The target is an Apple domain-containing protein from Araneoidea, a group of spiders, and the sequence used may be just one of its domains. The binding site combines an acidic loop with neighbouring strands that carry hydrophobic and charged side chains. All structures and binding outcomes here come from computation, and none has been measured experimentally.

Target sequence: MSGNCTNGRVTFERTPGLRLPSEELDQFGPLEFLSKTAPTACYRKCLESDYCEGYFIDHVDQKCILVRKDSQSMPLEGPLQHSSAWSYHRKICLDGKRITRT

Starting antibody Fv: VH: QVQLQQSGAELVRPGTSVKMSCKAAGYTPTVKAMGWIKQRPGHGLEWIGDIDLRTLKVNYNEKFKVKATLTADTSSVTAYMQLSSLTSEDSAIYYCTRVSMSLFVYWGQGTLVTVSA VL: DIVMTQSPSSLAMSVGQKVTLSCKSSQSLLDSKLNANLLAWYQQKPGQSPKMLVYFASLRASGVPDRFIGSGSGTDFTLTISSVQAEDLADYFCQQALQPPLTFGAGTKLELK

In silico complex, binder last:
């Protein structure tokens, strides 16, 4: 669950082209790699986990990387890297037209 | 986006010591750990060790624990390696690296050490 | 210590050909907490420092061309160059990141015919 999303629905904000930075891996909270995972399965896995903050998809190689949060994690706000094959999907709460991130 | 600049080549005598440096530049707040790799022709690449820039804890390859001493200056984001009791076997190129999750993400240009009688 | 074995030791190819380099580890490189194989590939061109091409067996580092394809799991890994370019002439090393001492394969030299 994306925090207290009691008055809205949990969904994902998609950022096309944003990829997992190779140089900054030790800034993230726990990562989980899922091989041979379709985008819909990756979405579902993150949606079902209360501790999933978002996920990366490599659309060419069909890679799914879950970004987990914990009490000691930093937000994903470090230097950004881009590739047209990738997208990042941030778990959000959509309440009417209002967007909340946690 | 991190550049690693190593100190210059060293020509030294057997039995002496040498200390080399590696300074990180660019987006350095993310540089948490730095490491050192030895390369000799025909001997491939050997990991010497790495140093955590926050804690100054060093992890050594046991093979190099007596030979090498790793230190760092956290404020200048600079790692140092001292090699002691030099022999011809220590003649090599020594690379410093930015280490992330035991991966060597960025590499310096290398420091050539030549040990010659 | 985890022993990394690369084959072939050298290989001569023409531009445009597909190249497959092998790397085998003496034990599994799967990290169960990450669910990832902790294997990296490095390229070293003549007179230059090594450069990371692939990490975690199959993820290309930033700026690495799509023709470089890492694959494999457990103890068996490959680096494939789908269409070799002249600038790909280099030594290629694999490295395990699972446990100290961190170890490299002996390398594969790629030469142009």
């Amino acid at each position: 669950m994306s925090g207290n999303c009691t008055n809205g629905r949990v969904t994902f904000e998609r950022t096309p082209g944003l990829r997992l930075p190779s140089e900054e891996l030790d800034q993230f909270g726990p990562l989980e790699f899922l091989s041979k995972t379709a985008p819909t399965a990756c979405y579902r896995k993150c949606l079902e986990s209360d501790y999933c903050e978002g996920y990366f998809i490599d659309h060419v190689d069909q890679k799914c990387i879950l970004v987990r949060k914990d009490s000691q994690s930093m937000p994903l706000e470090g230097p950004l890297q881009h590739s047209s094959a990738w997208s990042y999907h941030r778990k959000i709460c959509l309440d009417g037209k209002r967007i909340t991130r946690t | 986006q991190v550049q690693l600049q190593q100190s210059g080549a060293e020509l030294v005598r057997p039995g002496t010591s040498v200390k080399m440096s590696c300074k990180a530049a660019g987006y350095t707040p993310t540089v948490k750990a730095m490491g050192w790799i030895k390369q000799r022709p025909g001997h491939g690449l050997e990991w010497i060790g790495d140093i955590d820039l926050r804690t100054l804890k060093v992890n050594y390859n046991e093979k190099f624990k007596v030979k090498a001493t790793l230190t760092a200056d956290t404020s200048s984001v600079t790692a140092y390696m001292q090699l002691s009791s030099l022999t011809s076997e220590d003649s090599a190129i020594y690379y410093c690296t930015r280490v992330s999750m035991s991966l060597f993400v960025y590499w310096g240009q290398g420091t050539l050490v030549t040990v010659s009688a | 210590d985890i022993v990394m074995t690369q084959s072939p030791s050298s290989l001569a190819m023409s531009v445009g050909q597909k190249v497959t380099l092998s790397c085998k580890s003496s034990q599994s490189l799967l990290d169960s907490k990450l669910n990832a194989n902790l294997l990296a590939w490095y390229q070293q061109k003549p007179g230059q420092s090594p450069k990371m091409l692939v990490y975690f067996a199959s993820l290309r580092a930033s700026g690495v061309p799509d023709r470089f394809i890492g694959s494999g799991s457990g103890t068996d890994f490959t680096l494939t160059i789908s269409s070799v370019q002249a600038e790909d002439l280099a030594d290629y090393f694999c490295q395990q990141a699972l446990q100290p001492p961190l170890t490299f394969g002996a390398g594969t030299k790629l030469e142009l015919k």

H: marks the heavy chain and L: the light chain, each numbered sequentially, and residues without a prefix belong to the target. The acidic loop includes E23, E24 and D26, and the strands include L31, F33, K63 and W86. Each design is compared with the parent, the best design so far.

## Design 1

What does H:S100T/L:N35R do?

Result: Predicted affinity is essentially unchanged. In the parent, H:S100 in CDR-H3 grazes the acidic loop, and L:N35 in CDR-L1 hydrogen-bonds to the F33 backbone. The larger replacements cannot be placed reliably, so their contacts are unknown.

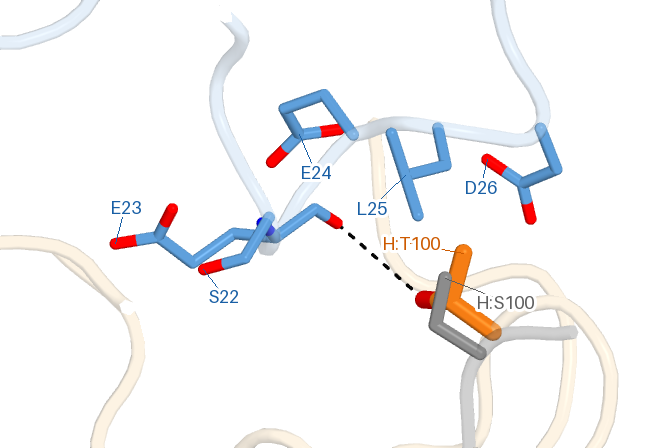
H:S100T beside S22 to D26, with the old side chain gray, the new one orange and target residues blue. These views use one predicted model apiece and draw its polar contacts as dashes; only those that persist from model to model count as bonds in the text.

## Design 2

How does H:V105T/L:L59D fare?

Result: The pair is predicted to impair binding. The parent's H:V105 in CDR-H3 rests against E23, and L:L59 in CDR-L2 against F33, K63 and W86. The new pose is uncertain, but a charged aspartate may suit those aromatic neighbours poorly.

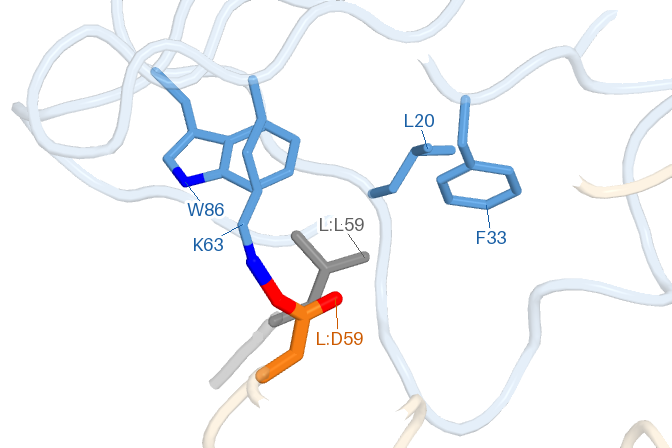
L:L59D with L20, F33, K63 and W86.

## Design 3

What follows from H:T30R/L:N35S?

Result: The predicted effect is neutral. Both mutations replace hydrogen-bonding residues: H:T30 in CDR-H1 bonds to E24, and L:N35 to F33. With no dependable model, it is unclear whether anything compensates.

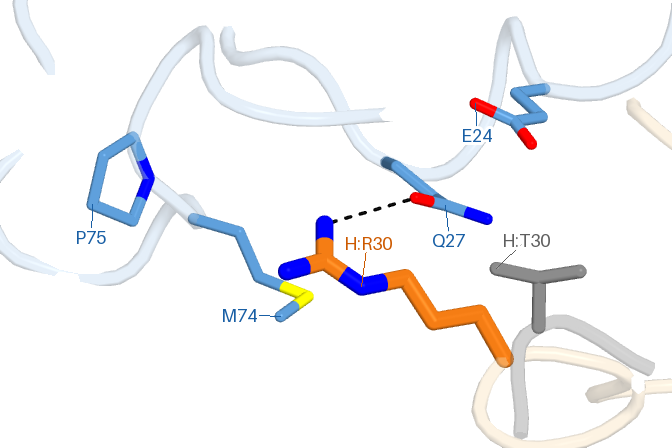
H:T30R with E24, Q27, M74 and P75.

## Design 4

What happens with L:A61L alone?

Result: Predicted affinity decreases. L:A61 in CDR-L2 only brushes R19 and S22, but both its neighbours make backbone hydrogen bonds to those residues. Leucine may crowd this close approach, though its placement is unresolved.

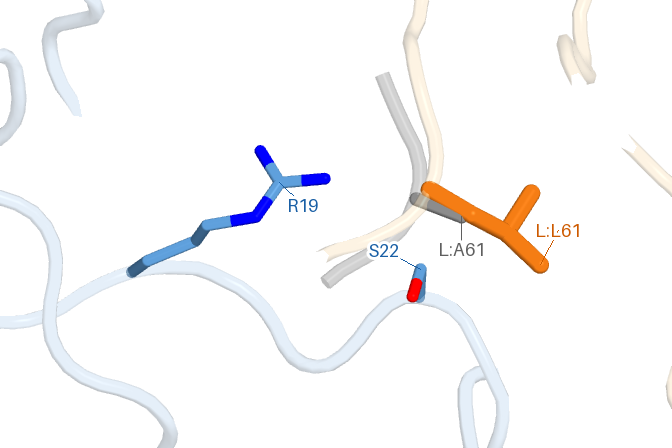
L:A61L beside R19 and S22.

## Design 5

What is the effect of L:A36E/L:Y55F?

Result: Predicted binding stays about level. L:E36 in CDR-L1 keeps alanine's contact with F33 and adds a salt bridge to K63. Framework residue L:F55 still lies against S22 and L25 but lacks tyrosine's hydrogen bond to R19. L:R60 also loses its salt bridge to D61, so gains and losses may cancel.

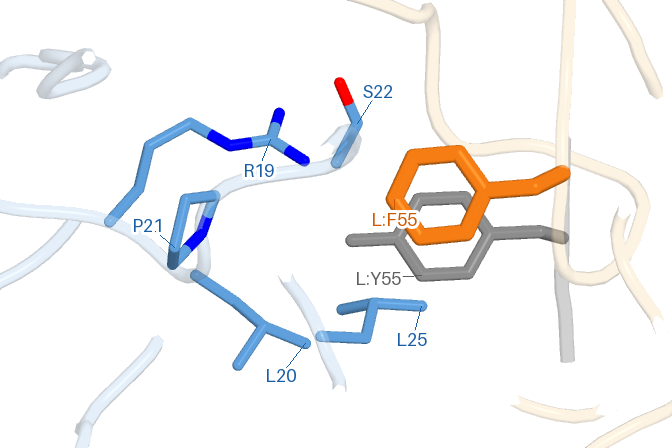
L:Y55F with R19 to S22 and L25.

## Design 6

How does L:L34I/L:Y55F compare?

Result: This pair is predicted to improve binding and becomes the parent. L:I34 in CDR-L1 keeps the backbone hydrogen bond with F33 and adds packing against L31. L:F55 trades the R19 hydrogen bond for contact with L20, while H:Y27 gains contact with G78. Closer hydrophobic packing is a plausible cause, but neither mutation is tested alone.

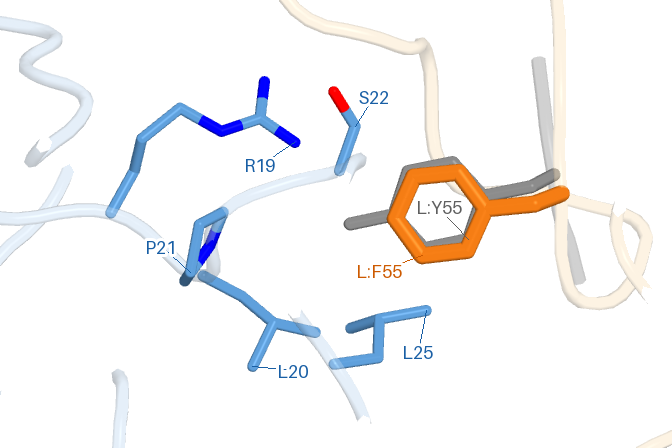
L:Y55F among R19, L20, P21, S22 and L25.

## Design 7

What does H:Y27D/H:R98P/H:S100G do?

Result: Predicted affinity falls sharply. In the parent, H:Y27 in CDR-H1 covers G78 and P79, and H:R98 in CDR-H3 forms salt bridges with E24 and D26. No reliable pose emerges. Losing the ring and the positive charge probably hurts, and proline and glycine may also reshape CDR-H3.

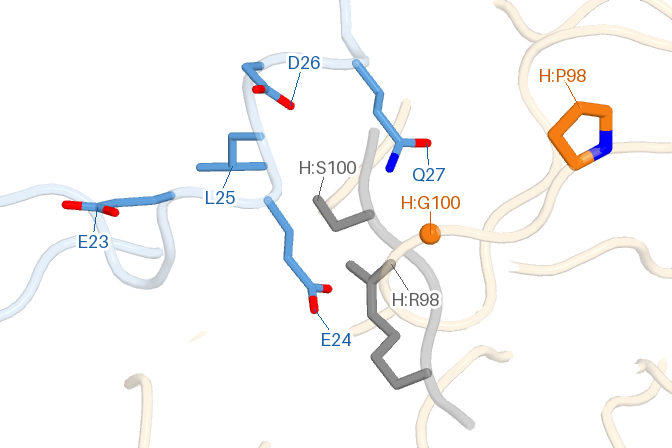
H:S100G and H:R98P beside E23 to Q27.

## Design 8

What comes of H:K32W/H:S100K/L:I34W?

Result: The predicted effect is strongly negative. H:K32 in CDR-H1 and H:S100 lie at the fringe of the acidic loop, while L:I34 fits against L31. The bulkier replacements may not fit, although the model is too uncertain to locate a clash.

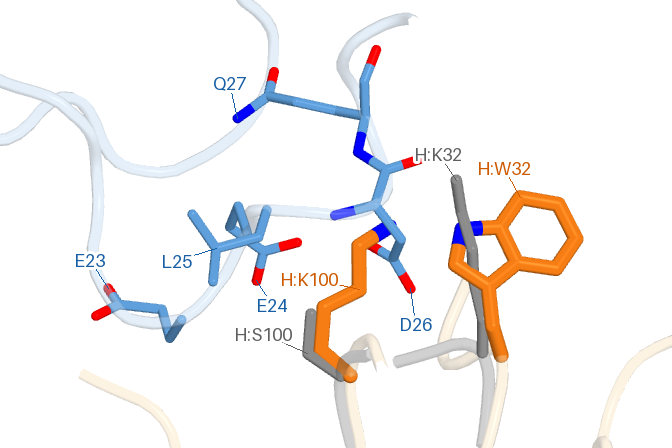
H:S100K and H:K32W laid onto the parent's pose, beside E23 to Q27.

## Design 9

How does H:K32I/L:A36R/L:R60L fare?

Result: It is predicted to diminish binding greatly. The mutations remove a positive charge near D26, put a long charged residue where alanine meets F33, and eliminate the salt bridge from L:R60 in CDR-L2 to D61. Lacking a trustworthy structure, we cannot apportion the loss.

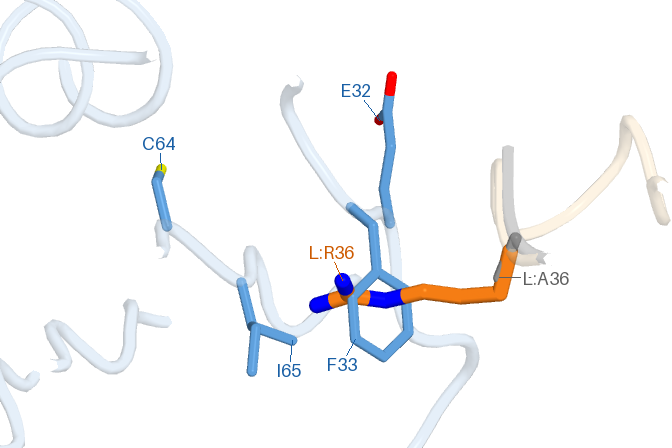
L:A36R laid onto the parent's pose, with E32, F33, C64 and I65.

## Design 10

What happens with H:T30R/L:N35G?

Result: Predicted affinity holds roughly steady. H:R30 leaves E24 for M74, and L:G35 gives up the hydrogen bond to F33. H:K32 gains contact with D26, while the H:Y106–E23 hydrogen bond and L:R60–D61 salt bridge disappear. As in design 3, the original residues at both mutated positions appear dispensable.

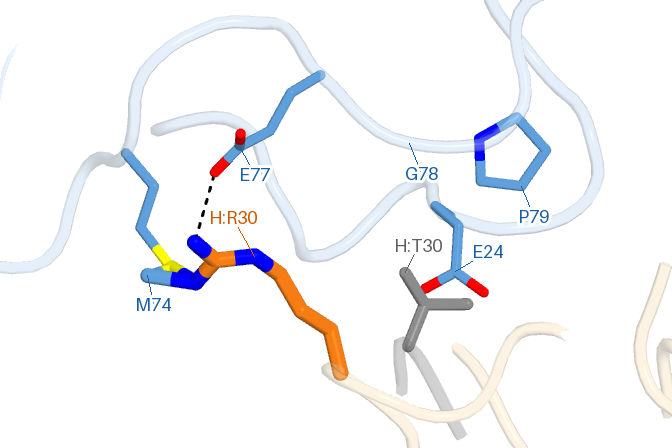
H:T30R with E24, M74 and E77 to P79.

## Design 11

What follows from H:T30S/L:L59V/L:R60N?

Result: Little change in binding is predicted. H:S30 still hydrogen-bonds to E24, and the shorter L:V59 keeps K63 and W86 but loses F33. L:N60 retains the backbone bond to R19 without the D61 salt bridge, and H:R98 loses its bridge to E24. These lost contacts seem to matter little here.

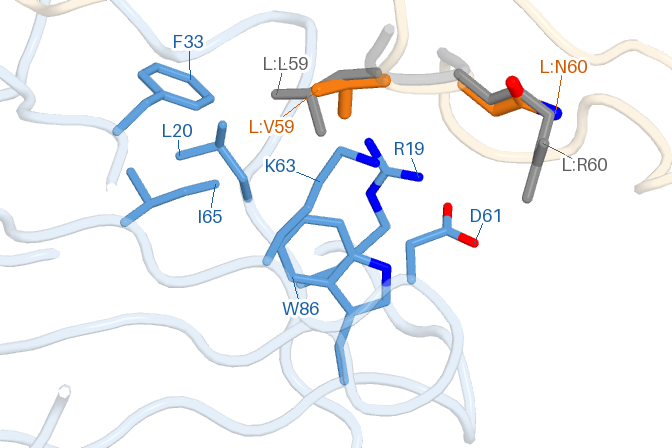
L:L59V and L:R60N with R19, F33, D61, K63 and W86.

## Design 12

What is the effect of H:Y27H/L:A36M/L:F56W?

Result: The combination is predicted to impair binding severely. In the parent, L:A36 and the CDR-L2 residue L:F56 both touch F33, and L:F56 also meets L25. Enlarging both may overfill this space, and histidine may cover G78 and P79 less well than tyrosine. The uncertain pose leaves both ideas open.

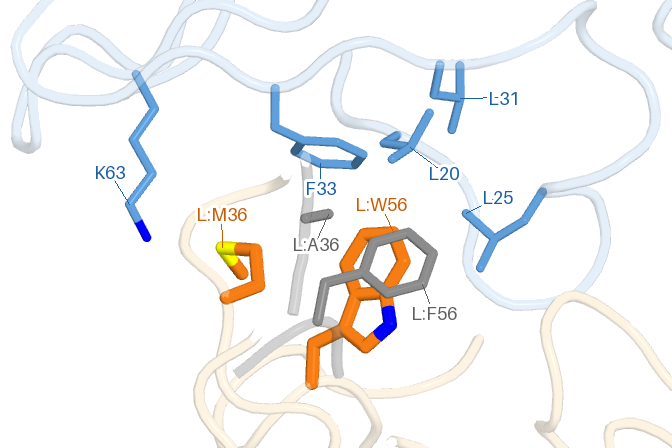
L:F56W and L:A36M with L25, L31, F33 and K63.

## Design 13

What does L:S58R do alone?

Result: The predicted effect is negative. L:S58 in CDR-L2 sits just within reach of K63. Arginine's position is unresolved, but its bulk or repulsion from the lysine could explain the decline.

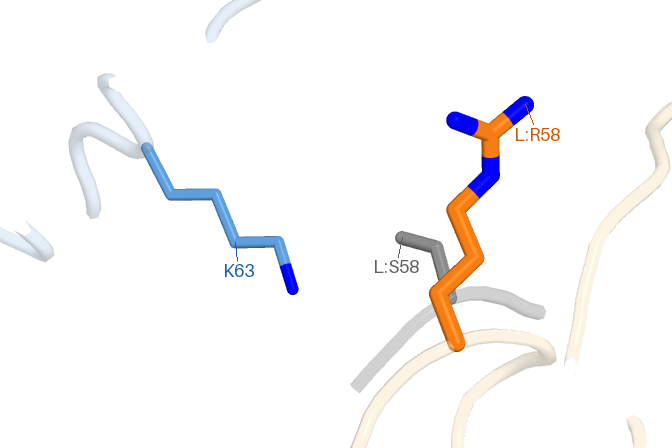
L:S58R beside K63.

## Design 14

How does H:L103T/L:I34K compare?

Result: This pair is predicted to diminish binding. H:L103 in CDR-H3 skims L25, and L:I34 nestles against L31. Both become more polar beside target leucines, which may weaken packing, though no clear pose shows this.

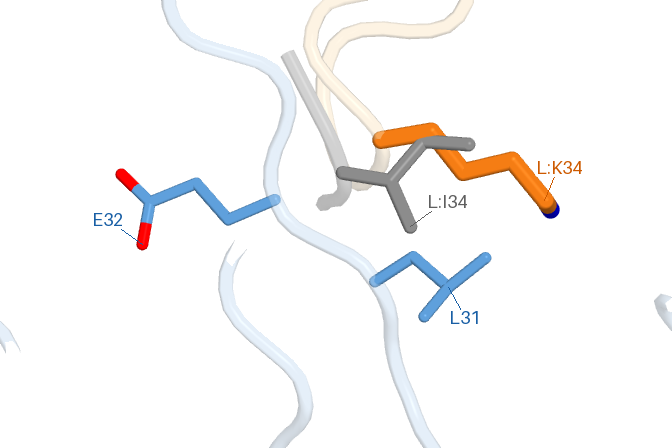
L:I34K with L31 and E32.

## Design 15

What comes of H:R98H/L:K33R?

Result: Predicted affinity drops. L:K33 in CDR-L1 has only marginal contact with L31 and R68, and arginine preserves its charge. The likelier cause is the shorter, mostly neutral histidine replacing H:R98 opposite E24 and D26, but the new contacts cannot be determined.

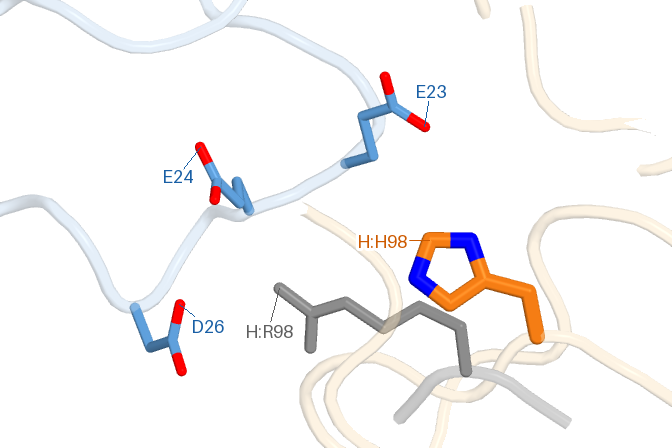
H:R98H with E23, E24 and D26.

## Design 16

What happens with H:Y27F/L:I34L/L:S62P?

Result: A large loss of affinity is predicted. H:Y27 loses its hydroxyl, and L:I34 reverts to the leucine that lacked the L31 contact. L:S62 in CDR-L2 touches Q81 and makes a backbone hydrogen bond to S22, which proline could disrupt. The model is too doubtful to single out a cause.

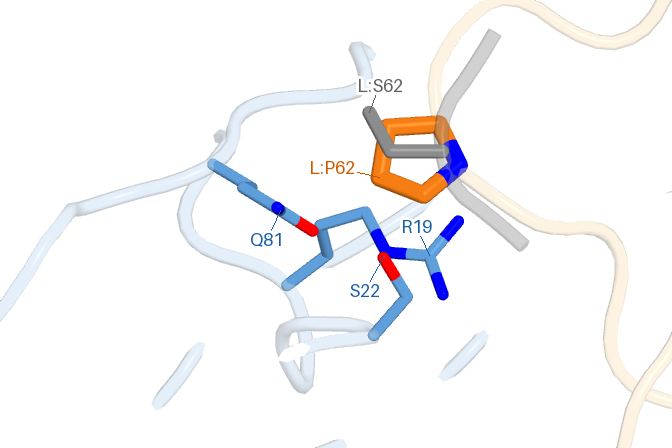
L:S62P with R19, S22 and Q81.

## Design 17

What does H:V105T do alone?

Result: It is predicted to boost binding greatly, and this design becomes the parent. Threonine keeps valine's branched shape and E23 contact, adds a hydrogen bond to the E23 backbone, and reaches L25. H:K32 now forms salt bridges with E24 and D26, while H:T30 releases E24 and H:R98 releases D26. The hydroxyl probably helps seat the acidic loop. This also suggests that L:L59D caused the loss in design 2, although that parent differed.

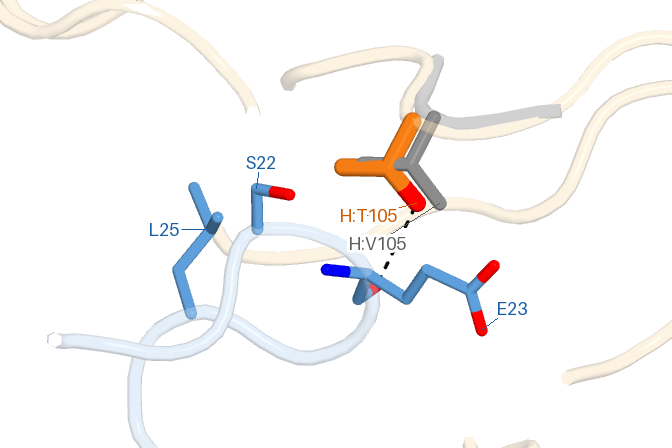
H:V105T with S22, E23 and L25.

## Design 18

How does H:L103S/H:Y106V/L:L59I fare?

Result: Predicted affinity increases, and all three mutations are kept. H:S103 largely withdraws from L25, while H:V106 in CDR-H3 settles against E23, which the parent's tyrosine only grazed. L:I59 preserves leucine's contacts with F33, K63 and W86, and L:F56 gains L31. The packing may be better overall, but no single mutation can be credited.

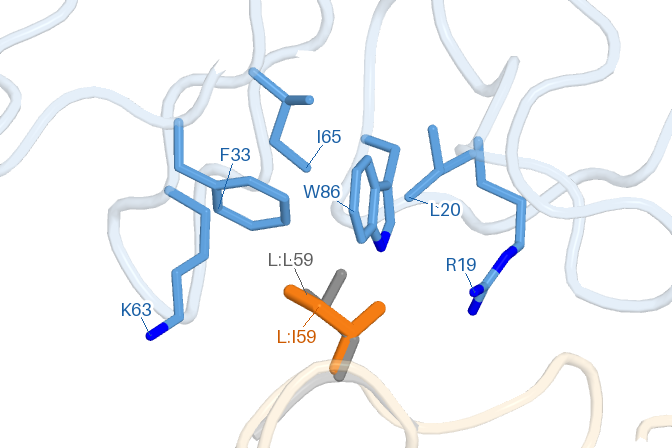
L:L59I with F33, K63, I65 and W86.

## What the target favors

Design 18 is the best overall, carrying H:L103S/H:V105T/H:Y106V/L:L34I/L:Y55F/L:L59I. Its interface is confidently modelled, and its predicted binding is far stronger than that of the starting antibody.

Final sequence: VH: QVQLQQSGAELVRPGTSVKMSCKAAGYTPTVKAMGWIKQRPGHGLEWIGDIDLRTLKVNYNEKFKVKATLTADTSSVTAYMQLSSLTSEDSAIYYCTRVSMSSFTVWGQGTLVTVSA VL: DIVMTQSPSSLAMSVGQKVTLSCKSSQSLLDSKINANLLAWYQQKPGQSPKMLVFFASIRASGVPDRFIGSGSGTDFTLTISSVQAEDLADYFCQQALQPPLTFGAGTKLELK

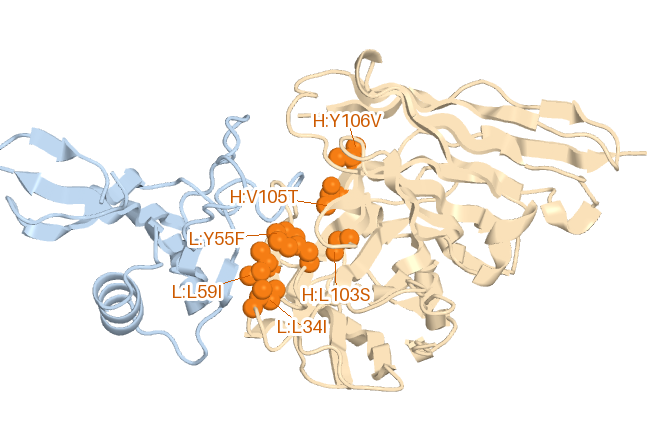
The final complex, with the target pale blue, the binder pale orange and side chains that differ from the start as orange spheres.

At the acidic loop, the predictions favor positive charges at H:K32 and H:R98, and a small, branched hydrogen-bonding residue at H:T105, the one gain traced to a single mutation. H:V106 packs beside it against E23, while H:Y27 covers G78 and P79.

Across L20, L25, L31, F33 and W86, they favor hydrophobic side chains of the right size: isoleucine at L:I34 and L:I59, and phenylalanine at L:F55 and L:F56. Backbone hydrogen bonds from L:I34, L:R60 and L:S62 complete the fit. H:T30 and L:N35 appear tolerant of change.

The predictions disfavor leucine at L:A61 and arginine at L:S58. Less certainly, because these mutations came in combinations, they argue against charges at L:I34 or L:I59, tryptophan at L:I34 or L:F56, proline at L:S62, and losing the positive charges that face the acidic loop.